The starting design is a 126-residue nanobody against a Bacillota deoxyuridine 5'-triphosphate nucleotidohydrolase (dUTPase). It lies across a patch of strands and loops, using all three CDRs and part of its framework.

Target: MTVDVTTVSDKVGDTVQYPFYATEGAAGMDLCACLEQEIVLEPGARVQVPTGIAIKMPPGVVALLFPRSGNAWRSGITLSNAVGVVDQDYIGEIKVLLTNLGDKPFPVRPGDRVAQMVFLPVLQARLNLVDELESTERGSGGFGSTGR

Starting binder: QVQLQESGGGLVQAGGSLRLSCAASGSTDSINWMGWYRQAPGKEREFVAGINDGGGTNYADSVKGRFTISRDNAKNTVYLQMNSLKPEDTAVYYCAVQVVVVTSPRSPRIEVYRYWGQGTQVTVSS

Computed backbone of the complex, before any changes:
């Protein structure tokens, strides 16, 4: 799948990397902080970190932004929105909404990897309001109710 | 360009209470976080409590359940209610704010500034 990318900062490709897959099996691209200088994120504070890039996806695709597990585990750094949703028609700069849930200030330096971006096929639902749902084999049985 | 003025420090016996206040003035529209740090003699400055612009609070483990942070957005003032004070809470308490400024409309960048008050002494006697 091809995703169009443009830069909105000349730092990308110089001091800040383009999004990249770190390994052959990586599910997500690492997104890097496109900053002029180091910032410090206070405990409980939130900041929108620019990435210096904008993308255009083909129809039926969404980009999801996730925290990096290392930042979350060691420092309590996550995304304010839990998961960032980049709609296919959003062509503005991708920003990572960092929050510090730890109890120590957290430095973010230019070029630091601050999130990962995963591309997924997505369906847009049309809701049909009904009075009752039709019965199924599973009914209200939940996980694995019909299998052995 | 934010100025911070702390008040409410002093001497108190162990088990007592104090309420610290910090009023912010100047260019306060971009404050997205207000909080308190403290520094005891011979130690590094450490985080105590913080409150973001949505009202979410965060506390150091050593003060949870005893200290409560709050803010009055109309007055740009943050408060620290300190209960069940211990001699270990003796320190200079510093008000801090985080300011986020978007500086370039054409290639939006952020700048994050940290402003400090001059500090107020809290002394807890045994």
């Amino acid at each position: 799948m091809t995703v169009d990318v443009t830069t909105v900062s000349d730092k990308v490709g110089d001091t800040v990397q383009y999004p990249f897959y770190a390994t052959e099996g990586a599910a997500g691209m690492d997104l890097c902080a496109c900053l002029e200088q180091e910032i410090v994120l206070e405990p409980g504070a939130r900041v929108q970190v620019p990435t210096g890039i904008a993308i255009k996806m083909p129809p039926g695709v969404v980009a999801l932004l996730f925290p990096r597990s290392g930042n979350a585990w060691r420092s309590g750094i996550t995304l304010s929105n839990a998961v960032g949703v980049v709609d296919q028609d959003y062509i503005g700069e991708i920003k990572v909404l960092l929050t510090n849930l730890g109890d120590k200030p957290f430095p973010v330096r230019p070029g630091d990897r601050v999130a990962q971006m995963v591309f997924l096929p997505v369906l847009q639902a049309r809701l049909n309001l009904v009075d009752e749902l039709e019965s199924t084999e599973r009914g209200s049985g939940g996980f694995g109710s019909t299998g052995r | 360009q934010v100025q911070l003025q702390e008040s409410g420090g002093g001497l108190v016996q162990a088990g007592g209470s104090l309420r610290l206040s910090c009023a912010a003035s100047g260019s306060t529209d971009s404050i997205n976080w207000m909080g308190w740090y403290r520094q005891a003699p011979g130690k590094e400055r450490e985080f105590v409590a913080g409150i973001n612009d949505g009202g979410g609070t965060n506390y150091a483990d050593s003060v949870k359940g005893r200290f409560t942070i709050s803010r009055d957005n109309a007055k740009n003032t943050v408060y620290l209610q300190m209960n069940s004070l211990k001699p270990e809470d003796t320190a200079v308490y510093y008000c801090a704010v985080q300011v986020v400024v978007v500086t370039s409309p054409r290639s939006p960048r952020i700048e994050v500034y940290r402003y400090w008050g001059q500090g107020t002494q809290v002394t807890v006697s045994s």

All structures and binding effects here are computed, and none has been tested experimentally. Numbering is sequential along each chain, with no antibody scheme.

The binder's W33, Y37, F47, N52, Q98 and R114 gather around the target's E42–A45 turn. Beside it, binder N32 hydrogen-bonds to the backbone of target R46, and binder D53 pairs with its charge. CDR3 extends over the target's hydrophobic L35, I39 and P50.

Step 1 pairs S107T with V112Q, and this version is predicted to bind far more loosely. In CDR3, S107 hydrogen-bonds to the target's V8 backbone and V112 rests against target I39. The variant cannot be placed reliably. A polar glutamine may suit I39 poorly, but either swap could be responsible.

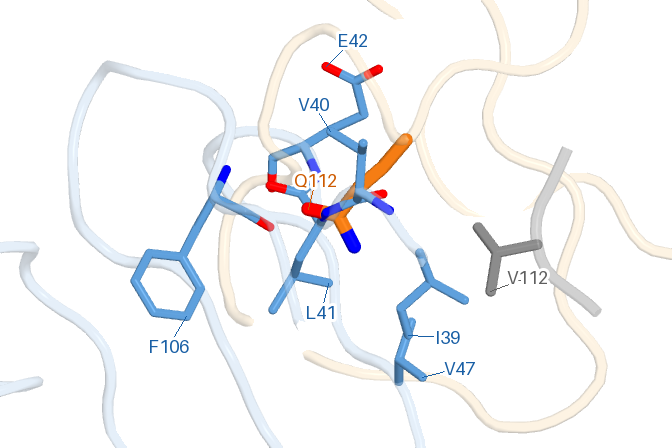
V112Q laid onto the earlier pose near target I39, V40 and V47, with the old side chain gray, the new one orange and the target blue. The close-ups each come from a single predicted structure, whose polar contacts are dashed; the text follows the consensus of the predictions, so the two can differ.

Step 2, N52V with P108R, brings a steep decline in predicted affinity. Valine lacks the amide that binder N52 offers the target's G44 backbone, and arginine adds bulk and charge where proline only grazes target P50, E93 and K95. No dependable pose emerges to separate these effects.

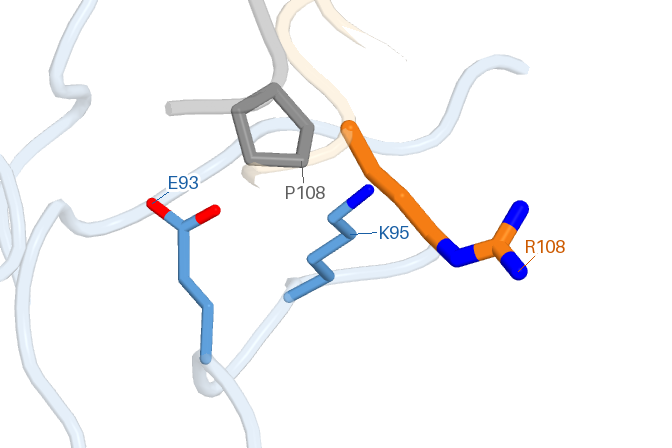
P108R beside target E93 and K95.

In step 3, R109E appears detrimental to modeled binding. The CDR3 arginine lies against target E36 and forms a salt bridge with it. Glutamate finds a bridge to target K11 but remains near E36, where repulsion probably outweighs the gain.

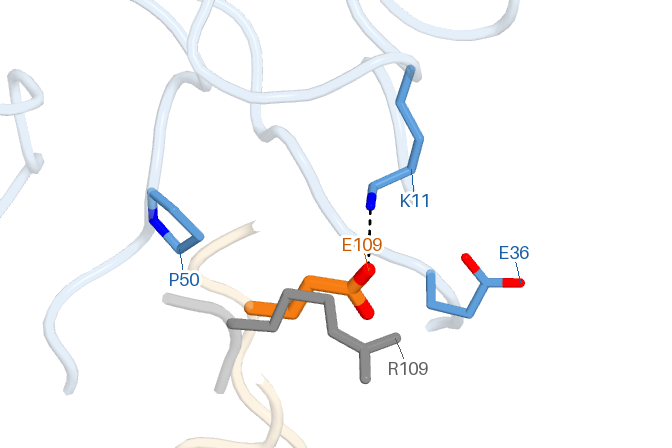
R109E with target K11, E36 and P50.

Step 4, G54I with P108S, makes predicted binding stronger. Glycine in CDR2 hardly reaches target R46, whereas isoleucine packs against it, plausibly using arginine's long hydrocarbon stem. Serine, like proline, only skims target P50, E93 and K95. The new packing is a tempting explanation, though neither swap is isolated. Both carry forward.

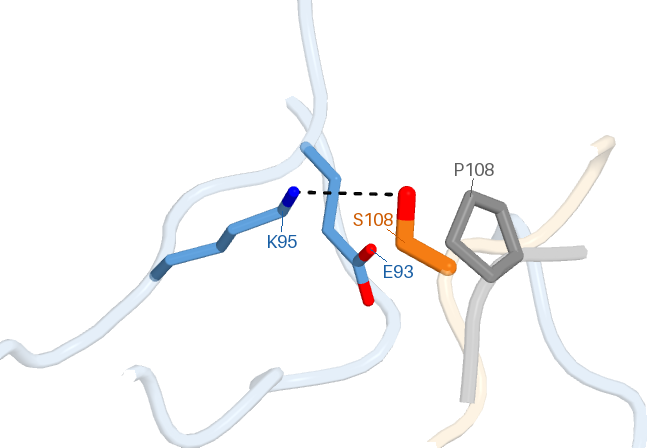
P108S near target E93 and K95.

Step 5 adds N58G, and the binder is expected to hold more tightly. Asparagine by now leans on target P43, while glycine only brushes P43 and G44. Binder F47 shifts from target D103 to P105, and binder Q98 lets go of target E42. Removing the side chain may let the surfaces settle, but the contacts give no clear reason. This becomes the best design so far.

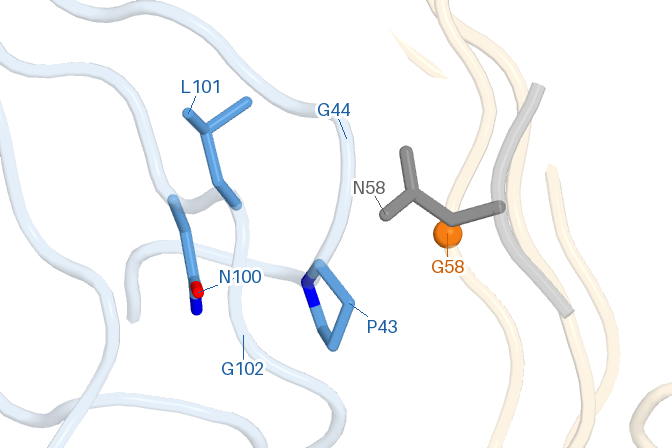
N58G near target P43, G44 and G102.

Step 6 combines N52D and I110Q, and computed affinity falls far below the best design so far. Binder N52 both bonds to and packs against target G44, while binder I110 covers target L35 and P50. The new pose is uncertain, but a charge at the first site or a polar group at the second could be costly.

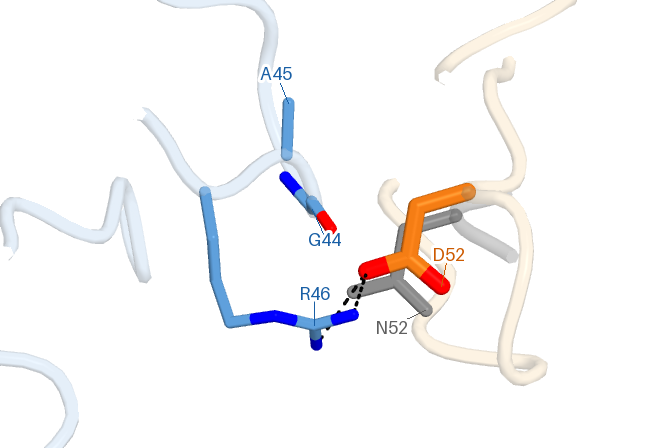
N52D beside target G44, A45 and R46.

Step 7, I54G with V99P, appears very detrimental to predicted binding. Glycine gives up the side chain that rests on target R46. Binder V99 has no steady target contact, but proline there could distort CDR3. Without a trustworthy pose, both remain guesses.

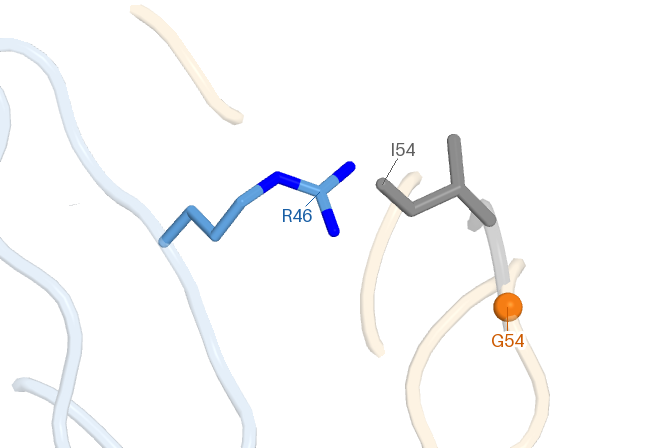
I54G next to target R46.

Step 8, W33I with S108K, makes modeled binding much weaker. The CDR1 tryptophan lies on target E42 and A45 and hydrogen-bonds to the P43 backbone. Binder S108 by now hydrogen-bonds to target E93 and K95. The variant has no convincing placement. Isoleucine lacks the ring and its donor, and lysine may be unwelcome beside K95.

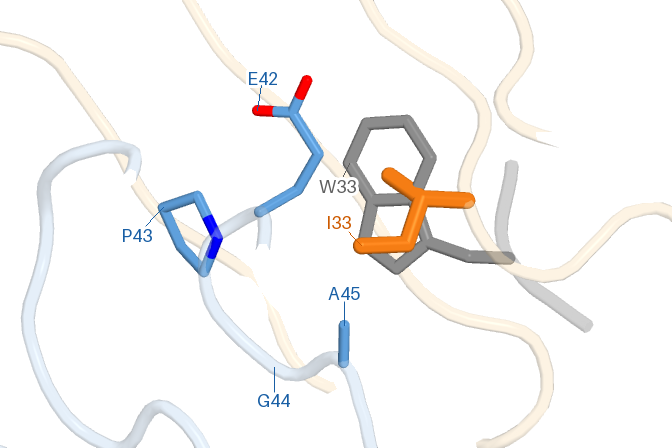
W33I at the target's E42–A45 turn.

Step 9 is N52V alone, which is predicted to bind much more loosely. Asparagine's hydrogen bond and packing at target G44 give way to an unresolved pose. This swap is enough for a large loss without step 2's P108R, probably because a branched, nonpolar side chain cannot satisfy that backbone.

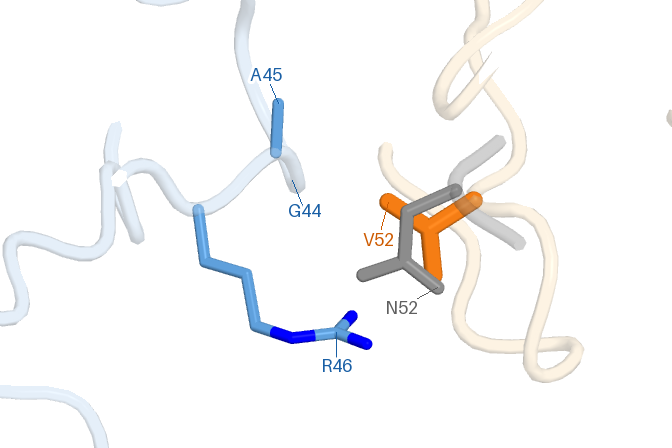
N52V with target G44, A45 and R46.

Step 10, D29Y, leaves predicted affinity about where it was. Neither side chain at this CDR1 position keeps contact with the target. Binder S108 gains a hydrogen bond to the target's G52 backbone without evident benefit, and the swap is dropped.

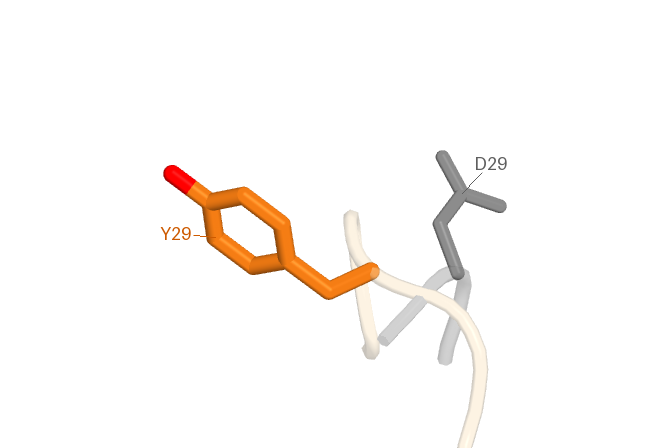
D29Y, with no target residue close enough to draw.

Step 11, W33R with N52D, looks harmful to computed binding. Arginine keeps tryptophan's contacts and adds a salt bridge to target E42. Aspartate leaves target G44 to pair with R46, which loses its bridge to binder D53. The neighboring aspartates may compete for one partner, and new contacts elsewhere do not make up the loss.

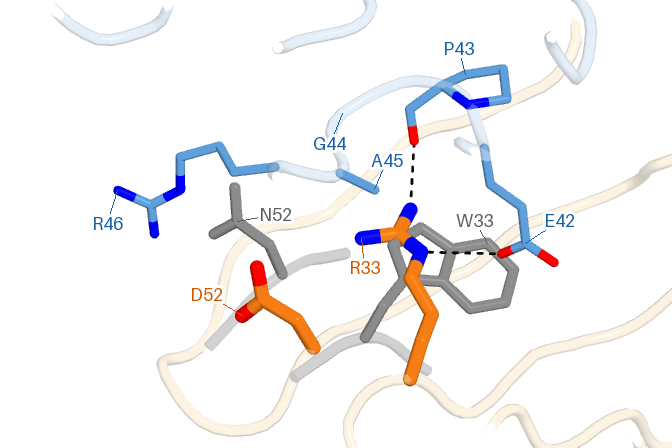
W33R and N52D along target E42–R46.

Step 12, S107A with I110F, makes predicted binding far weaker. Binder position 107 has little contact either way. Phenylalanine keeps target P50 but trades L35 for Q48, suggesting that the ring fits this patch poorly, although the alanine may contribute.

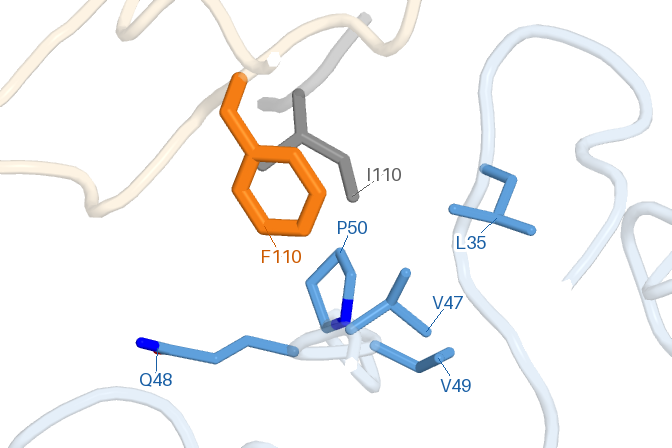
I110F among target L35, Q48 and P50.

With G50S and S107P in step 13, the binder is expected to hold more loosely. Both original residues make only glancing contact. The CDR2 serine now hydrogen-bonds to the target's P43 backbone, and proline packs against target V8. Meanwhile binder Y37 loses packing on target E42, and binder F47 and Q98 revert to their contacts from before step 5. The additions may come at the expense of overall fit.

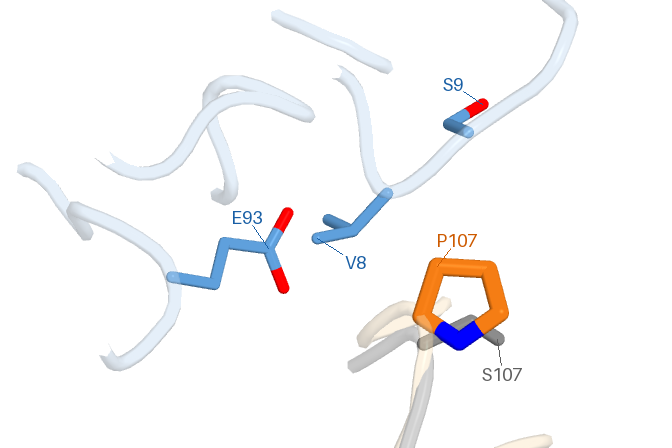
S107P near target V8, S9 and E93.

Step 14, I110L, shows no real change in computed affinity. Leucine covers target L35 and P50 just as isoleucine does, so either aliphatic shape seems acceptable. The binder keeps I110.

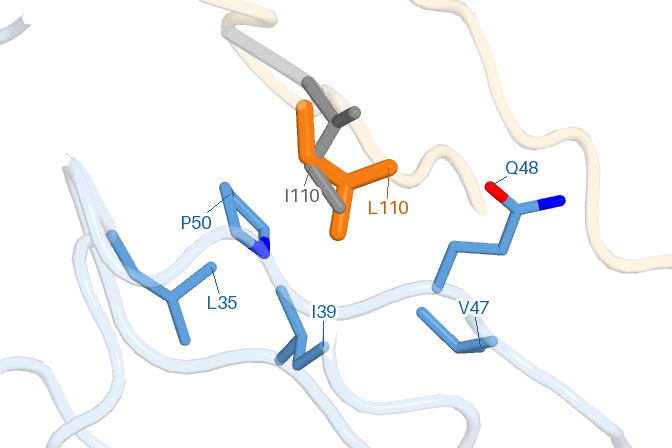
I110L with target L35, I39 and P50.

In step 15, W33Q appears detrimental to predicted binding. Glutamine still touches target E42 and A45, but its hydrogen bond moves from the backbone of P43 to that of V40. Despite added contacts from binder F47, Q98 and V112, a slim, flexible side chain seems a poor substitute for the broad indole.

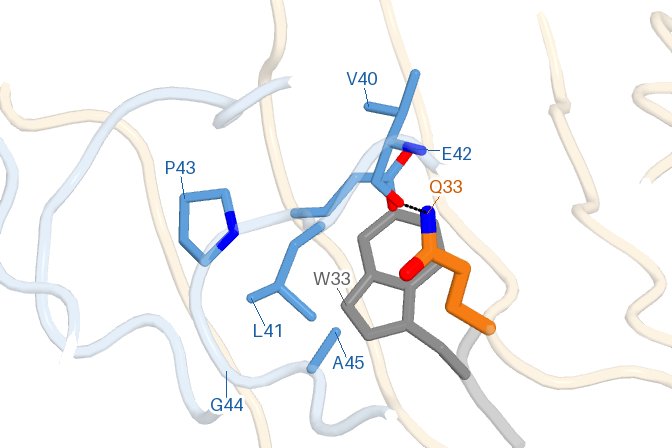
W33Q beside target V40, E42, P43 and A45.

Step 16, T57S with R114M, makes essentially no difference to modeled binding. Serine grazes target G44 as threonine does. Methionine gives up the salt bridge to target E42, which suggests that this bridge is dispensable. Neither swap is kept.

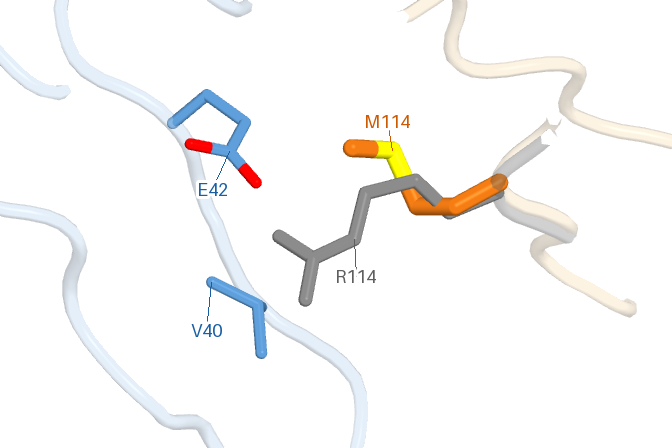
R114M near target V40 and E42.

Step 17 pairs N52L with G58F and is predicted to loosen binding. Leucine rests on target A45 without the bond to G44, while phenylalanine packs against target G44 and L101. The bridge from binder D53 to target R46 disappears, and binder F47 slips from target P105 back to D103. The added hydrophobic contact apparently fails to repay these changes.

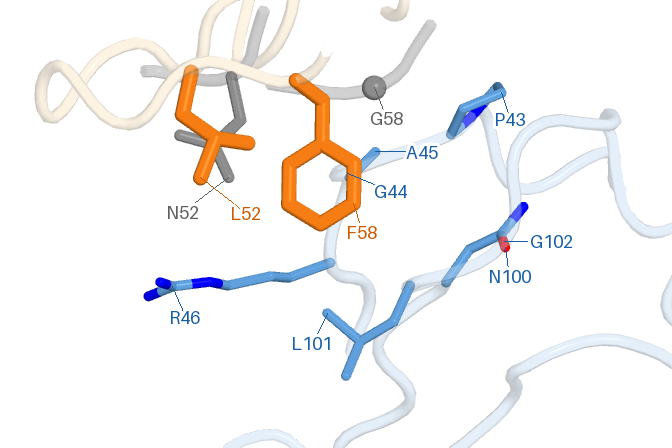
N52L and G58F around target G44, A45, R46 and L101.

Step 18, S107G with R114T, improves predicted affinity over the best design so far. Glycine, like serine, only skims target V8 and E93, but neighboring binder S108 gains a backbone hydrogen bond to E93. Threonine loses the bridge to target E42 and makes no lasting contact. Glycine's flexibility may help the loop settle, though the credit cannot be divided. Both swaps stay.

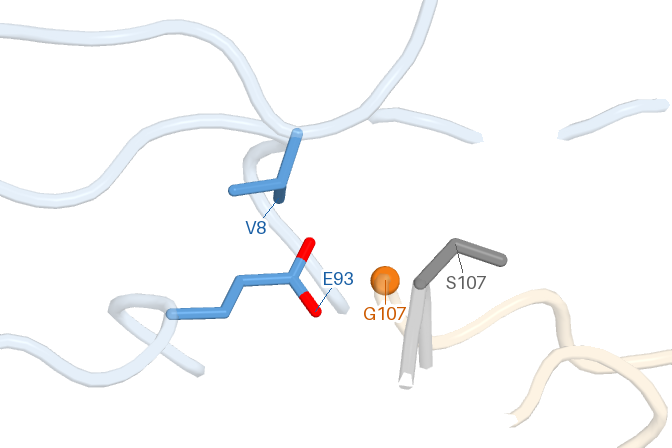
S107G near target V8 and E93.

The best design overall carries G54I, N58G, S107G, P108S and R114T. It is predicted to bind far better than the start, with a confidently modeled interface.

Final binder: QVQLQESGGGLVQAGGSLRLSCAASGSTDSINWMGWYRQAPGKEREFVAGINDIGGTGYADSVKGRFTISRDNAKNTVYLQMNSLKPEDTAVYYCAVQVVVVTSPRGSRIEVYTYWGQGTQVTVSS

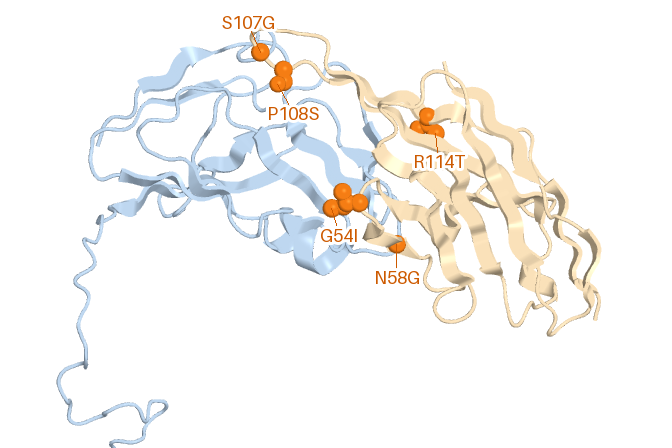
The final complex, with the target pale blue, the binder pale orange and the side chains that differ from the start as orange spheres.

The predictions favor a binder that grips the target's E42–R46 stretch through its backbone as well as its side chains. That means tryptophan at binder position 33 and asparagine at 52, supported by N32, Y37 and F47, with acidic D53 and hydrophobic I54 against target R46. Glycine is preferred to asparagine at 58. In CDR3, they favor a positive charge at 109 facing target E36, and isoleucine or leucine at 110 over target L35 and P50. Paired swaps give weaker support for valine at 112 on target I39, and for a small, flexible G107–S108 beside target E93 and K95.

Binder position 29 looks tolerant, and 114 needs no salt bridge. The predictions argue against replacing W33 or N52 or putting an acid at 109, and more tentatively against aromatic or polar residues at 110 and larger ones at 50 or 58. Extra contacts alone are a poor guide, since several variants gain them and are still predicted to bind more weakly.